# Nanobody substitutions against a Dyadobacter ribonuclease inhibitor

A loop tryptophan stands out at this site on the ribonuclease inhibitor from Dyadobacter chenwenxiniae, alongside an acidic helix and a loop bearing an arginine. The binder is a 117-residue nanobody. All structures and effects on binding described here are computed predictions, not laboratory measurements.

Target sequence: MKIQLTIQGSSIRGISSFYDEINRVFMADEEWQIADSLDALDDLLYGGFGAARGATELEINWADVEFSRTALGYEETKRYYLGKLKPGSPFNKAFFLEKLKALNNGNGKTYFDLVMEIFSSHANITILTNQR

Starting nanobody: QVQLQESGGGLVQAGGSLRLSCAASGSDDSIIFMGWYRQAPGKQRELVAVILLYTPYYADSVKGRFTISRDNAKNTVYLQMDSLRPEDTAVYYCNARDKESNRDDYWGQGTQVTVSS

The predicted pose of the binder on its target:
């Protein structure tokens, strides 16, 4: 069964609003929401719950994708890595320092890139970025 | 068809602990979503916890007291319930969703948890 969904890219202003839009699109009929994390996004895309449930093929129209790319770009990604490096954080600081260094040198992946890698890792998902 | 078998319910004093188990059988490996719901007398069934492949979710009323975990080799989900309160008294139901099914949830028959004050 082919399921078609639309992400309103102009509604995404950063990581938090990205997950707000993901929850709006995928979790409207669920009694809960996924967490603001890449692992939770990956879990969602395996299907079995939410709007992706029962999909043999999932087609996602990402409207205004360049707005989203900018909103999840280098500045938001720097804030994301700095958050992982705060004192008392349980995260691997050496790992996130290396990611921050690569980003500052222009060689790192943005949060948008990380999101797209997750979508791309699911063979049944097609993302359309230019809908007229 | 998936069949769910729950165990571990019973009577416990407030502040005590119980561990619920739910074993899934009859599935080829397509169970992504497993969770626990509960229903107290006169109330609607409510979500307690969900475990996916990587991430859990907990209802606010049980955060910090309950822990959900999964043994994928056994297709079994566990609910460790600590610091139990009389308000946790309910029938607890295991729920599973097959990623290949787009309509039907699978439910256990329920296990009674009673927390005395």
């Amino acid at each position: 069964m082919k399921i078609q969904l639309t992400i309103q890219g102009s509604s995404i202003r950063g990581i938090s609003s990205f997950y707000d839009e993901i929850n709006r699109v995928f979790m409207a009929d669920e009694e809960w929401q996924i967490a603001d994390s890449l692992d939770a996004l990956d879990d969602l895309l395996y299907g079995g719950f939410g709007a992706a449930r029962g999909a043999t093929e999932l087609e996602i129209n990402w409207a205004d994708v360049e707005f989203s790319r900018t909103a999840l770009g280098y500045e938001e990604t720097k804030r994301y890595y700095l958050g992982k490096l705060k004192p008392g954080s349980p995260f691997n600081k050496a790992f996130f320092l290396e990611k921050l260094k690569a980003l500052n040198n222009g060689n790192g992946k943005t949060y948008f890139d990380l999101v797209m890698e997750i979508f791309s890792s699911h063979a049944n998902i097609t993302i359309l970025t230019n809908q007229r | 068809q998936v069949q769910l078998q729950e165990s571990g319910g019973g009577l416990v004093q407030a502040g005590g602990s119980l561990r619920l188990s739910c074993a899934a059988s009859g599935s080829d490996d397509s169970i992504i979503f497993m969770g626990w719901y509960r229903q107290a007398p006169g109330k609607q069934r409510e979500l307690v916890a969900v475990i996916l492949l990587y991430t859990p979710y907990y209802a606010d009323s049980v955060k910090g007291r309950f822990t959900i975990s999964r043994d994928n080799a056994k297709n079994t989900v566990y609910l460790q319930m600590d610091s139990l309160r009389p308000e946790d008294t309910a029938v607890y139901y295991c729920n599973a969703r097959d990623k290949e099914s787009n309509r039907d949830d699978y439910w256990g028959q329920g296990t009674q948890v009673t927390v005395s004050s």

Numbering runs sequentially along each chain, not by an antibody scheme. At the start, the binder's Phe33, Leu47, Val50, Leu52 and Tyr57 surround that tryptophan, target Trp32. CDR2 also lies against the helix at target Asp43, while CDR3 forms salt bridges with target Glu30 and Arg53. Each mutant is made from the running best, initially this nanobody.

## F33W+D104L

The F33W+D104L mutant's predicted engagement with the target fades sharply. In the running best, Phe33 of CDR1 rests against target Trp32 and Phe49, and Asp104 of CDR3 makes a backbone hydrogen bond to target Arg53. The mutant cannot be placed reliably. The larger indole may crowd the target's aromatic rings, but either substitution could be responsible.

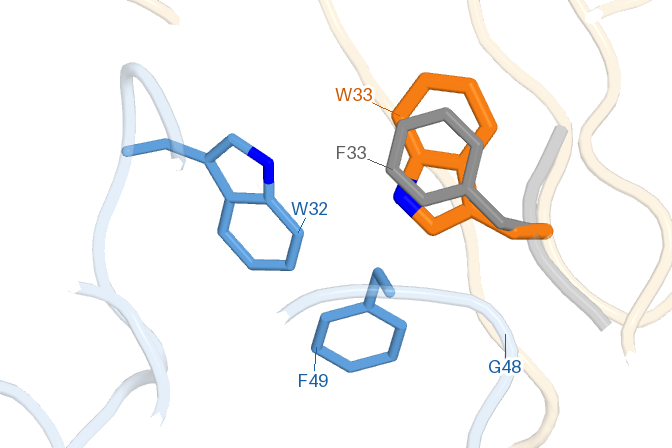
F33W beside target Trp32, Gly48 and Phe49, with the old side chain gray, the new one orange and the target's residues blue. Dashes in these pictures mark polar contacts in a single prediction; the text counts only contacts that most of the models share.

## L52W+Y57W

The modelled affinity conferred by L52W+Y57W trails that of the running best. In CDR2, Trp52 gives up leucine's contact with target Trp32, reaches target Tyr46 and Gly48, and hydrogen-bonds to the backbone of target Asp43. Binder Trp57 stays against target Trp32. The framework gains contacts with target Glu31, but binder Leu53 loses its backbone hydrogen bond to target Asp43, suggesting that the added bulk displaces CDR2.

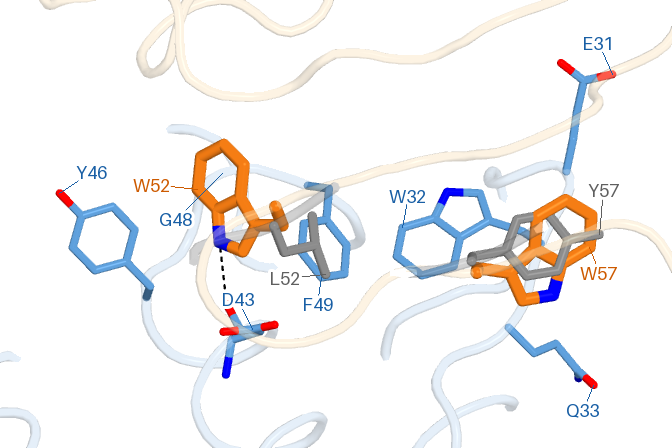
L52W+Y57W among target residues including Trp32, Asp43, Tyr46 and Phe49.

## T55S

By the model's reckoning, T55S is a weaker binder than the running best. Thr55 in CDR2 hydrogen-bonds to target Asp43 through its backbone and hydroxyl, and nestles against target Asp39 and Ala40. Serine keeps the bonds but loses the packing, and binder Leu53 loses its backbone bond to target Asp43. Threonine's methyl group probably helps seat the loop on the helix.

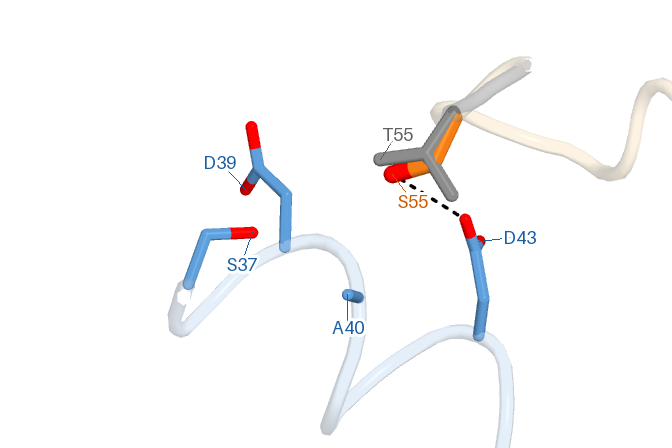
T55S beside target Ser37, Asp39, Ala40 and Asp43.

## L53Y

The L53Y mutant shows reduced binding in the prediction. At this CDR2 position, tyrosine does what leucine does, lying against target Tyr46 and making a backbone hydrogen bond to target Asp43. The contacts do not explain the decline.

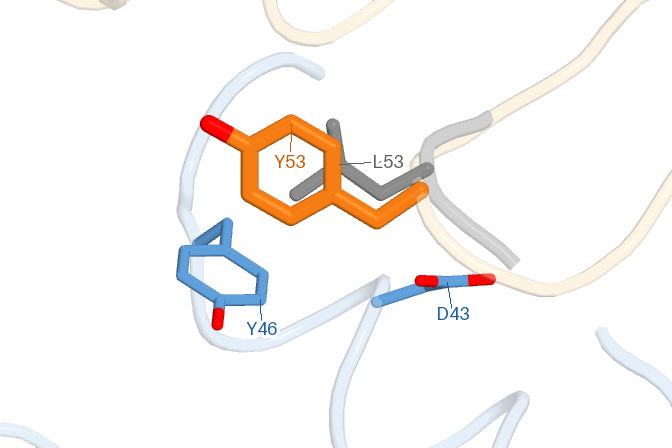
L53Y with target Asp43 and Tyr46.

## L53N+S101G

With L53N+S101G, engagement is expected to fall steeply. Binder Leu53 offers a nonpolar surface to target Tyr46, while Ser101 in CDR3 only grazes target Arg53 and Gly54. No dependable arrangement emerges for the mutant. Polar asparagine may suit the tyrosine ring poorly, and glycine may loosen CDR3, but their effects cannot be separated.

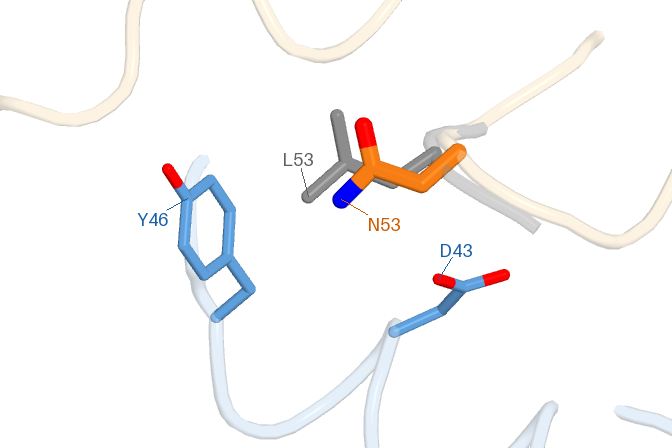
L53N near target Asp43 and Tyr46.

## D105S

The computed affinity of D105S falls below that of the running best. Asp105 in CDR3 forms a salt bridge with target Arg53, which neutral serine cannot reproduce. The mutant's position on the target is uncertain, but this single substitution suggests that the charge pair helps anchor CDR3.

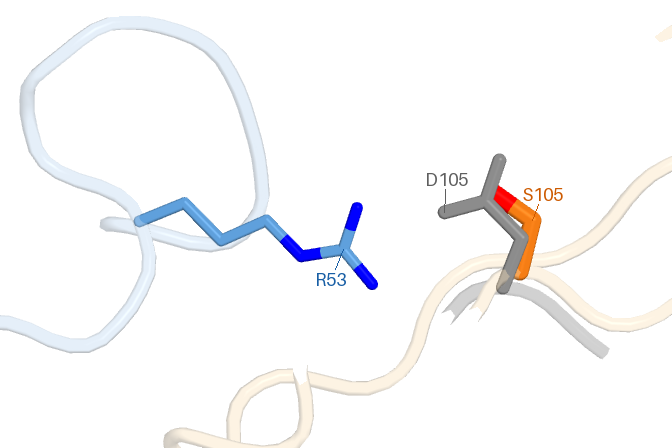
D105S with target Arg53.

## T55A

The model rates T55A a far weaker binder than the running best. Alanine lacks both the hydroxyl that binder Thr55 offers target Asp43 and the branch that fits against target Asp39 and Ala40, and the mutant finds no convincing placement. Since serine costs less, the hydroxyl appears to matter in addition to the methyl group.

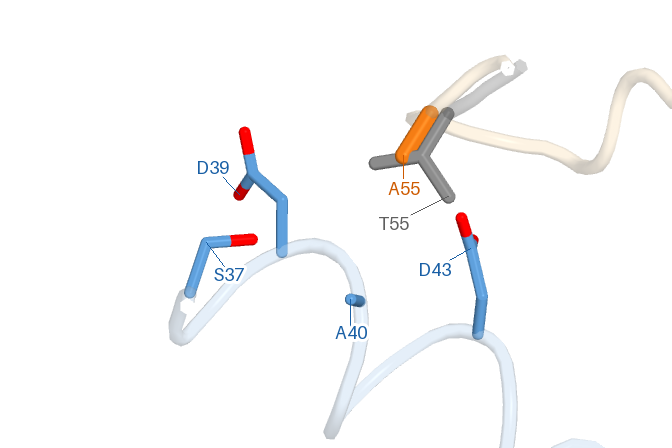
T55A near target Ser37, Asp39, Ala40 and Asp43.

## V50L+R97K

The V50L+R97K mutant shows greatly reduced predicted binding. Val50 in CDR2 touches target Trp32. Arg97 in CDR3 forms a salt bridge with target Glu30 and lies against target Arg53 despite their like charges. The mutant's contacts cannot be read with confidence. Leucine may crowd the tryptophan, or lysine may fail to replace arginine's flat guanidinium group even though it keeps the charge.

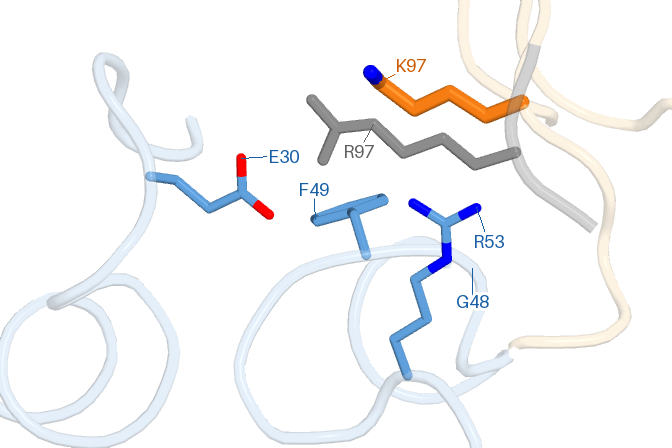
R97K among target Glu30, Gly48, Phe49 and Arg53.

## T55L+D105L

Modelled engagement drops markedly with T55L+D105L. The leucines remove the binder hydroxyl that bonds to target Asp43 and the carboxylate that pairs with target Arg53, and no reliable complex results. The loss fits the earlier single substitutions at both positions, though each leucine's share is unknown.

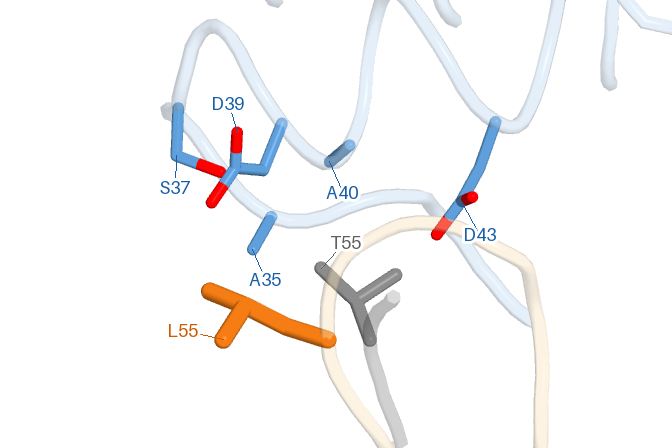
T55L laid onto the earlier design's pose, with target Ala35, Ser37, Asp39, Ala40 and Asp43.

## L53P+K99R

The predicted affinity conferred by L53P+K99R exceeds that of the running best. Binder Pro53, lacking an amide hydrogen, gives up the backbone bond to target Asp43 but sits against that residue and target Tyr46. In CDR3, where Lys99 only skims the surface, Arg99 meets target Gly47 and forms a backbone-to-backbone hydrogen bond with target Gly54. A stiffer CDR2, a better seated CDR3 or both could account for the gain. Both substitutions are carried forward.

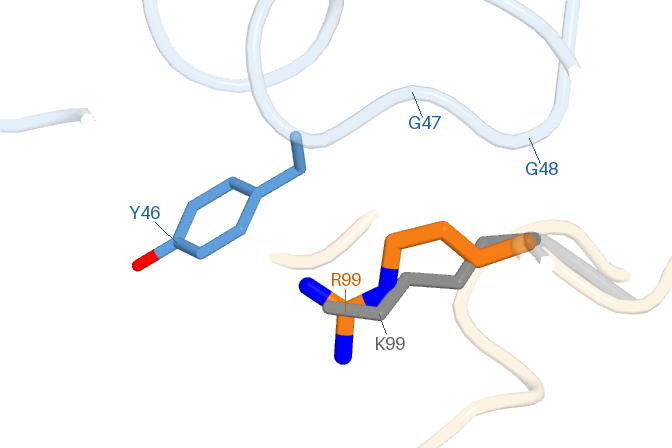
K99R beside target Tyr46, Gly47 and Gly48.

## T55F+D105G

In the model, T55F+D105G binds more weakly than the running best. Binder Phe55 keeps the packing against target Asp39 and Ala40 and the backbone bond to target Asp43, but has no hydroxyl to offer. Binder Gly105 loses the salt bridge to target Arg53 and makes no lasting contact. The nanobody also sits differently, perhaps because these polar anchors are gone.

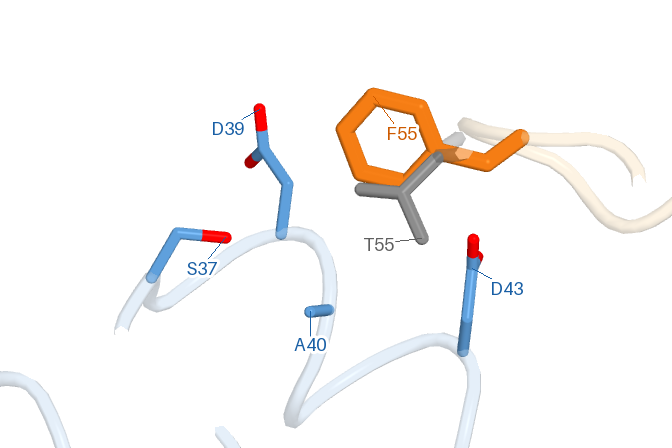
T55F with target Ser37, Asp39, Ala40 and Asp43.

## L52A+R103N

The L52A+R103N mutant shows lower computed binding. Binder Ala52 still touches target Phe49 but no longer reaches target Asp43, and binder Tyr54 loses its packing along the acidic helix. In CDR3, Asn103 brushes target Arg53 as arginine does, while binder Arg99 gains a hydrogen bond to the backbone of target Tyr46. The losses cluster in CDR2, hinting that leucine supports that loop, although L52A is not tested alone.

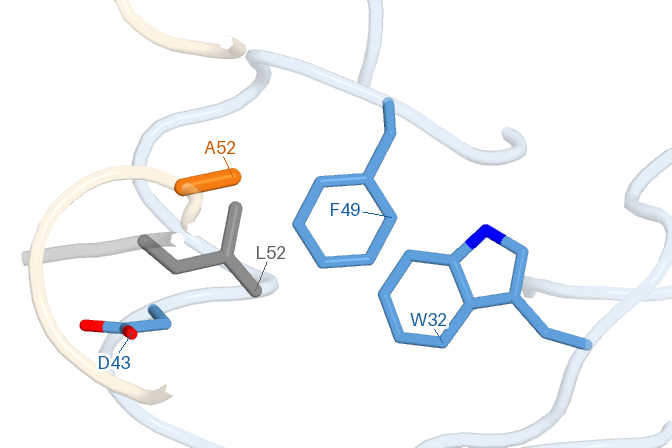
L52A among target Trp32, Asp43 and Phe49.

## F33Y+N102P

Engagement with the target is predicted to intensify with F33Y+N102P. Binder Tyr33 keeps phenylalanine's contact with target Phe49, though not with target Trp32 in this structure. Pro102 in CDR3, like the asparagine it replaces, makes only glancing contact with target Arg53 and Gly54. No new contact explains the gain, although proline may restrain the loop. Both substitutions join the running best.

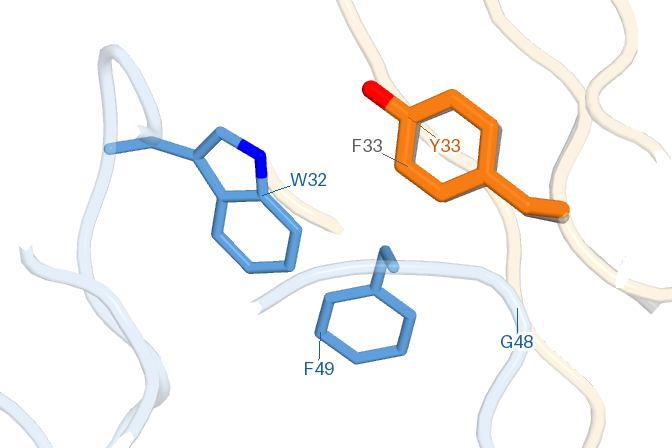
F33Y beside target Trp32, Gly48 and Phe49.

## Y54K

The expected affinity of Y54K surpasses that of the running best. Tyr54 in CDR2 lies across target Asp39, Asp42 and Asp43 without answering their charge. Lysine adds salt bridges to target Asp39 and Asp42, while retaining packing against target Asp39 and Asp43 and the backbone bond to the latter. Charge complementarity seems to outweigh the contact lost between binder Pro53 and target Tyr46. Y54K is kept.

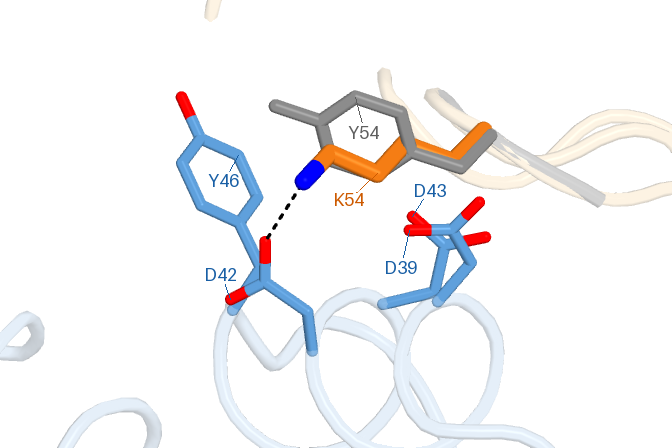
Y54K with target Asp39, Asp42, Asp43 and Tyr46.

## S101D

By the model's reckoning, S101D is about as good a binder as the running best. Serine and aspartate alike scarcely reach target Arg53 from this CDR3 position, and no salt bridge forms, which may be why the charge adds little. Binder Pro102 gains packing against the same arginine, but the substitution is not kept.

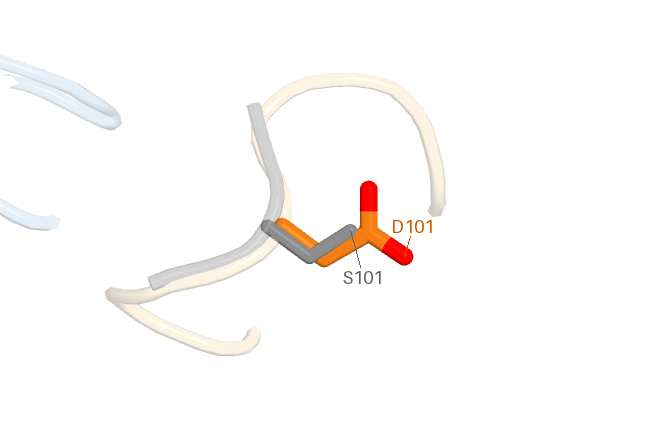
S101D, with no target residue near enough to be drawn.

## S30D+E100W

The S30D+E100W mutant shows essentially unchanged predicted binding. Position 30 in CDR1 has no stable contact with the target either way. Trp100 in CDR3 newly reaches target Ala55 and Thr56, while binder Arg99 trades its packing against target Gly47 for a hydrogen bond to the backbone of target Tyr46. The extra surface brings no evident benefit, and neither substitution is carried forward.

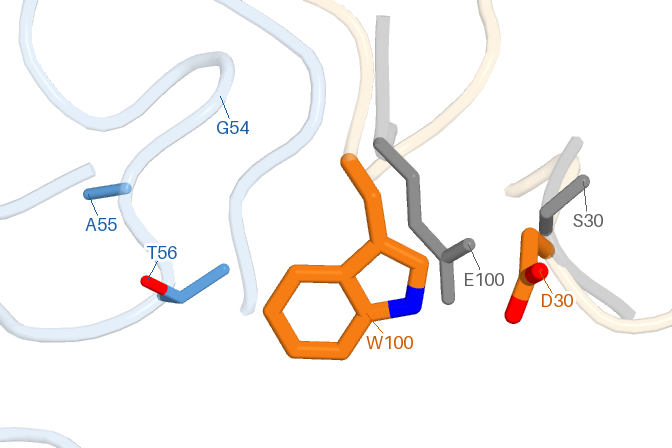
S30D+E100W with target Gly54, Ala55 and Thr56.

## D104G

The D104G mutant's modelled engagement remains roughly steady. Binder Asp104 makes a backbone hydrogen bond to target Arg53, whereas glycine only brushes that residue. The bond therefore appears dispensable, unlike the salt bridge from neighboring binder Asp105. The running best retains Asp104.

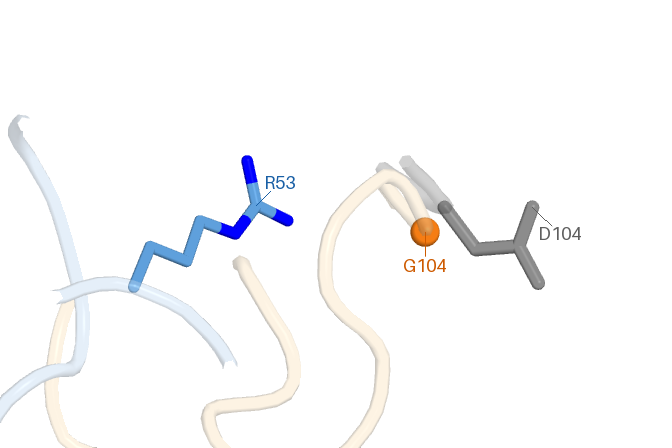
D104G near target Arg53.

## Y33V

The predicted affinity of Y33V trails that of the running best. Binder Tyr33 by now contacts both target Trp32 and Phe49, but the shorter valine reaches only Phe49. Binder Arg99 also loses its backbone bond with target Gly54. A ring here seems to span the target's aromatic residues and may help position CDR3.

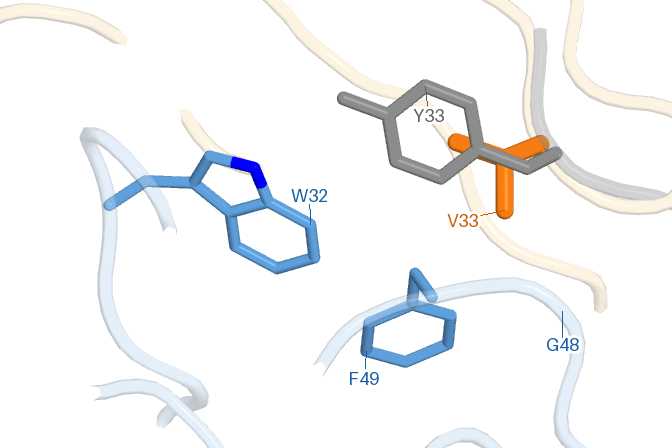
Y33V beside target Trp32, Gly48 and Phe49.

## F33Y+L53P+Y54K+K99R+N102P

The best design overall carries F33Y+L53P+Y54K+K99R+N102P. It is predicted to bind far better than the starting nanobody, with a confidently modelled interface.

Final nanobody: QVQLQESGGGLVQAGGSLRLSCAASGSDDSIIYMGWYRQAPGKQRELVAVILPKTPYYADSVKGRFTISRDNAKNTVYLQMDSLRPEDTAVYYCNARDRESPRDDYWGQGTQVTVSS

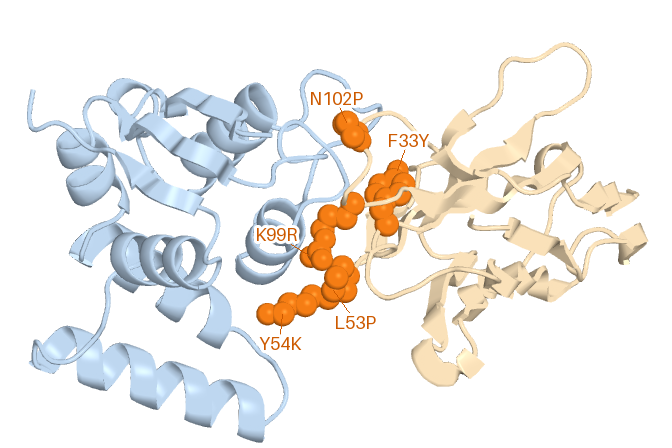
The whole final complex, with the target pale blue, the binder pale orange and side chains that differ from the start as orange spheres.

## What this target wants from a binder

Along the target's acidic helix, the predictions favor positive charge and a small hydrogen-bond donor. Binder Lys54 pairs with target Asp39 and Asp42, while binder Thr55 supplies a hydroxyl for target Asp43 and a methyl group for packing.

Around target Trp32 and Phe49, they favor a six-membered aromatic ring at binder position 33 and moderately sized aliphatic side chains at 50 and 52, flanked by binder Leu47 and Tyr57. In CDR3, they favor Arg97 facing target Glu30 and Asp105 facing target Arg53, with binder Arg99 lying along target Tyr46 to Gly48. The binder's Pro53 and Arg99 are supported only as a pair, as are Tyr33 and Pro102.

The predictions argue most directly against replacing binder Thr55, removing the charge at 105, putting tyrosine at 53 or shrinking 33 to valine. Double mutants also cast doubt on tryptophan at 33 or 52, alanine at 52, asparagine at 53 and the seemingly conservative V50L+R97K. The substitutions at binder positions 30 and 100, like S101D and D104G, leave predicted binding about where it stands.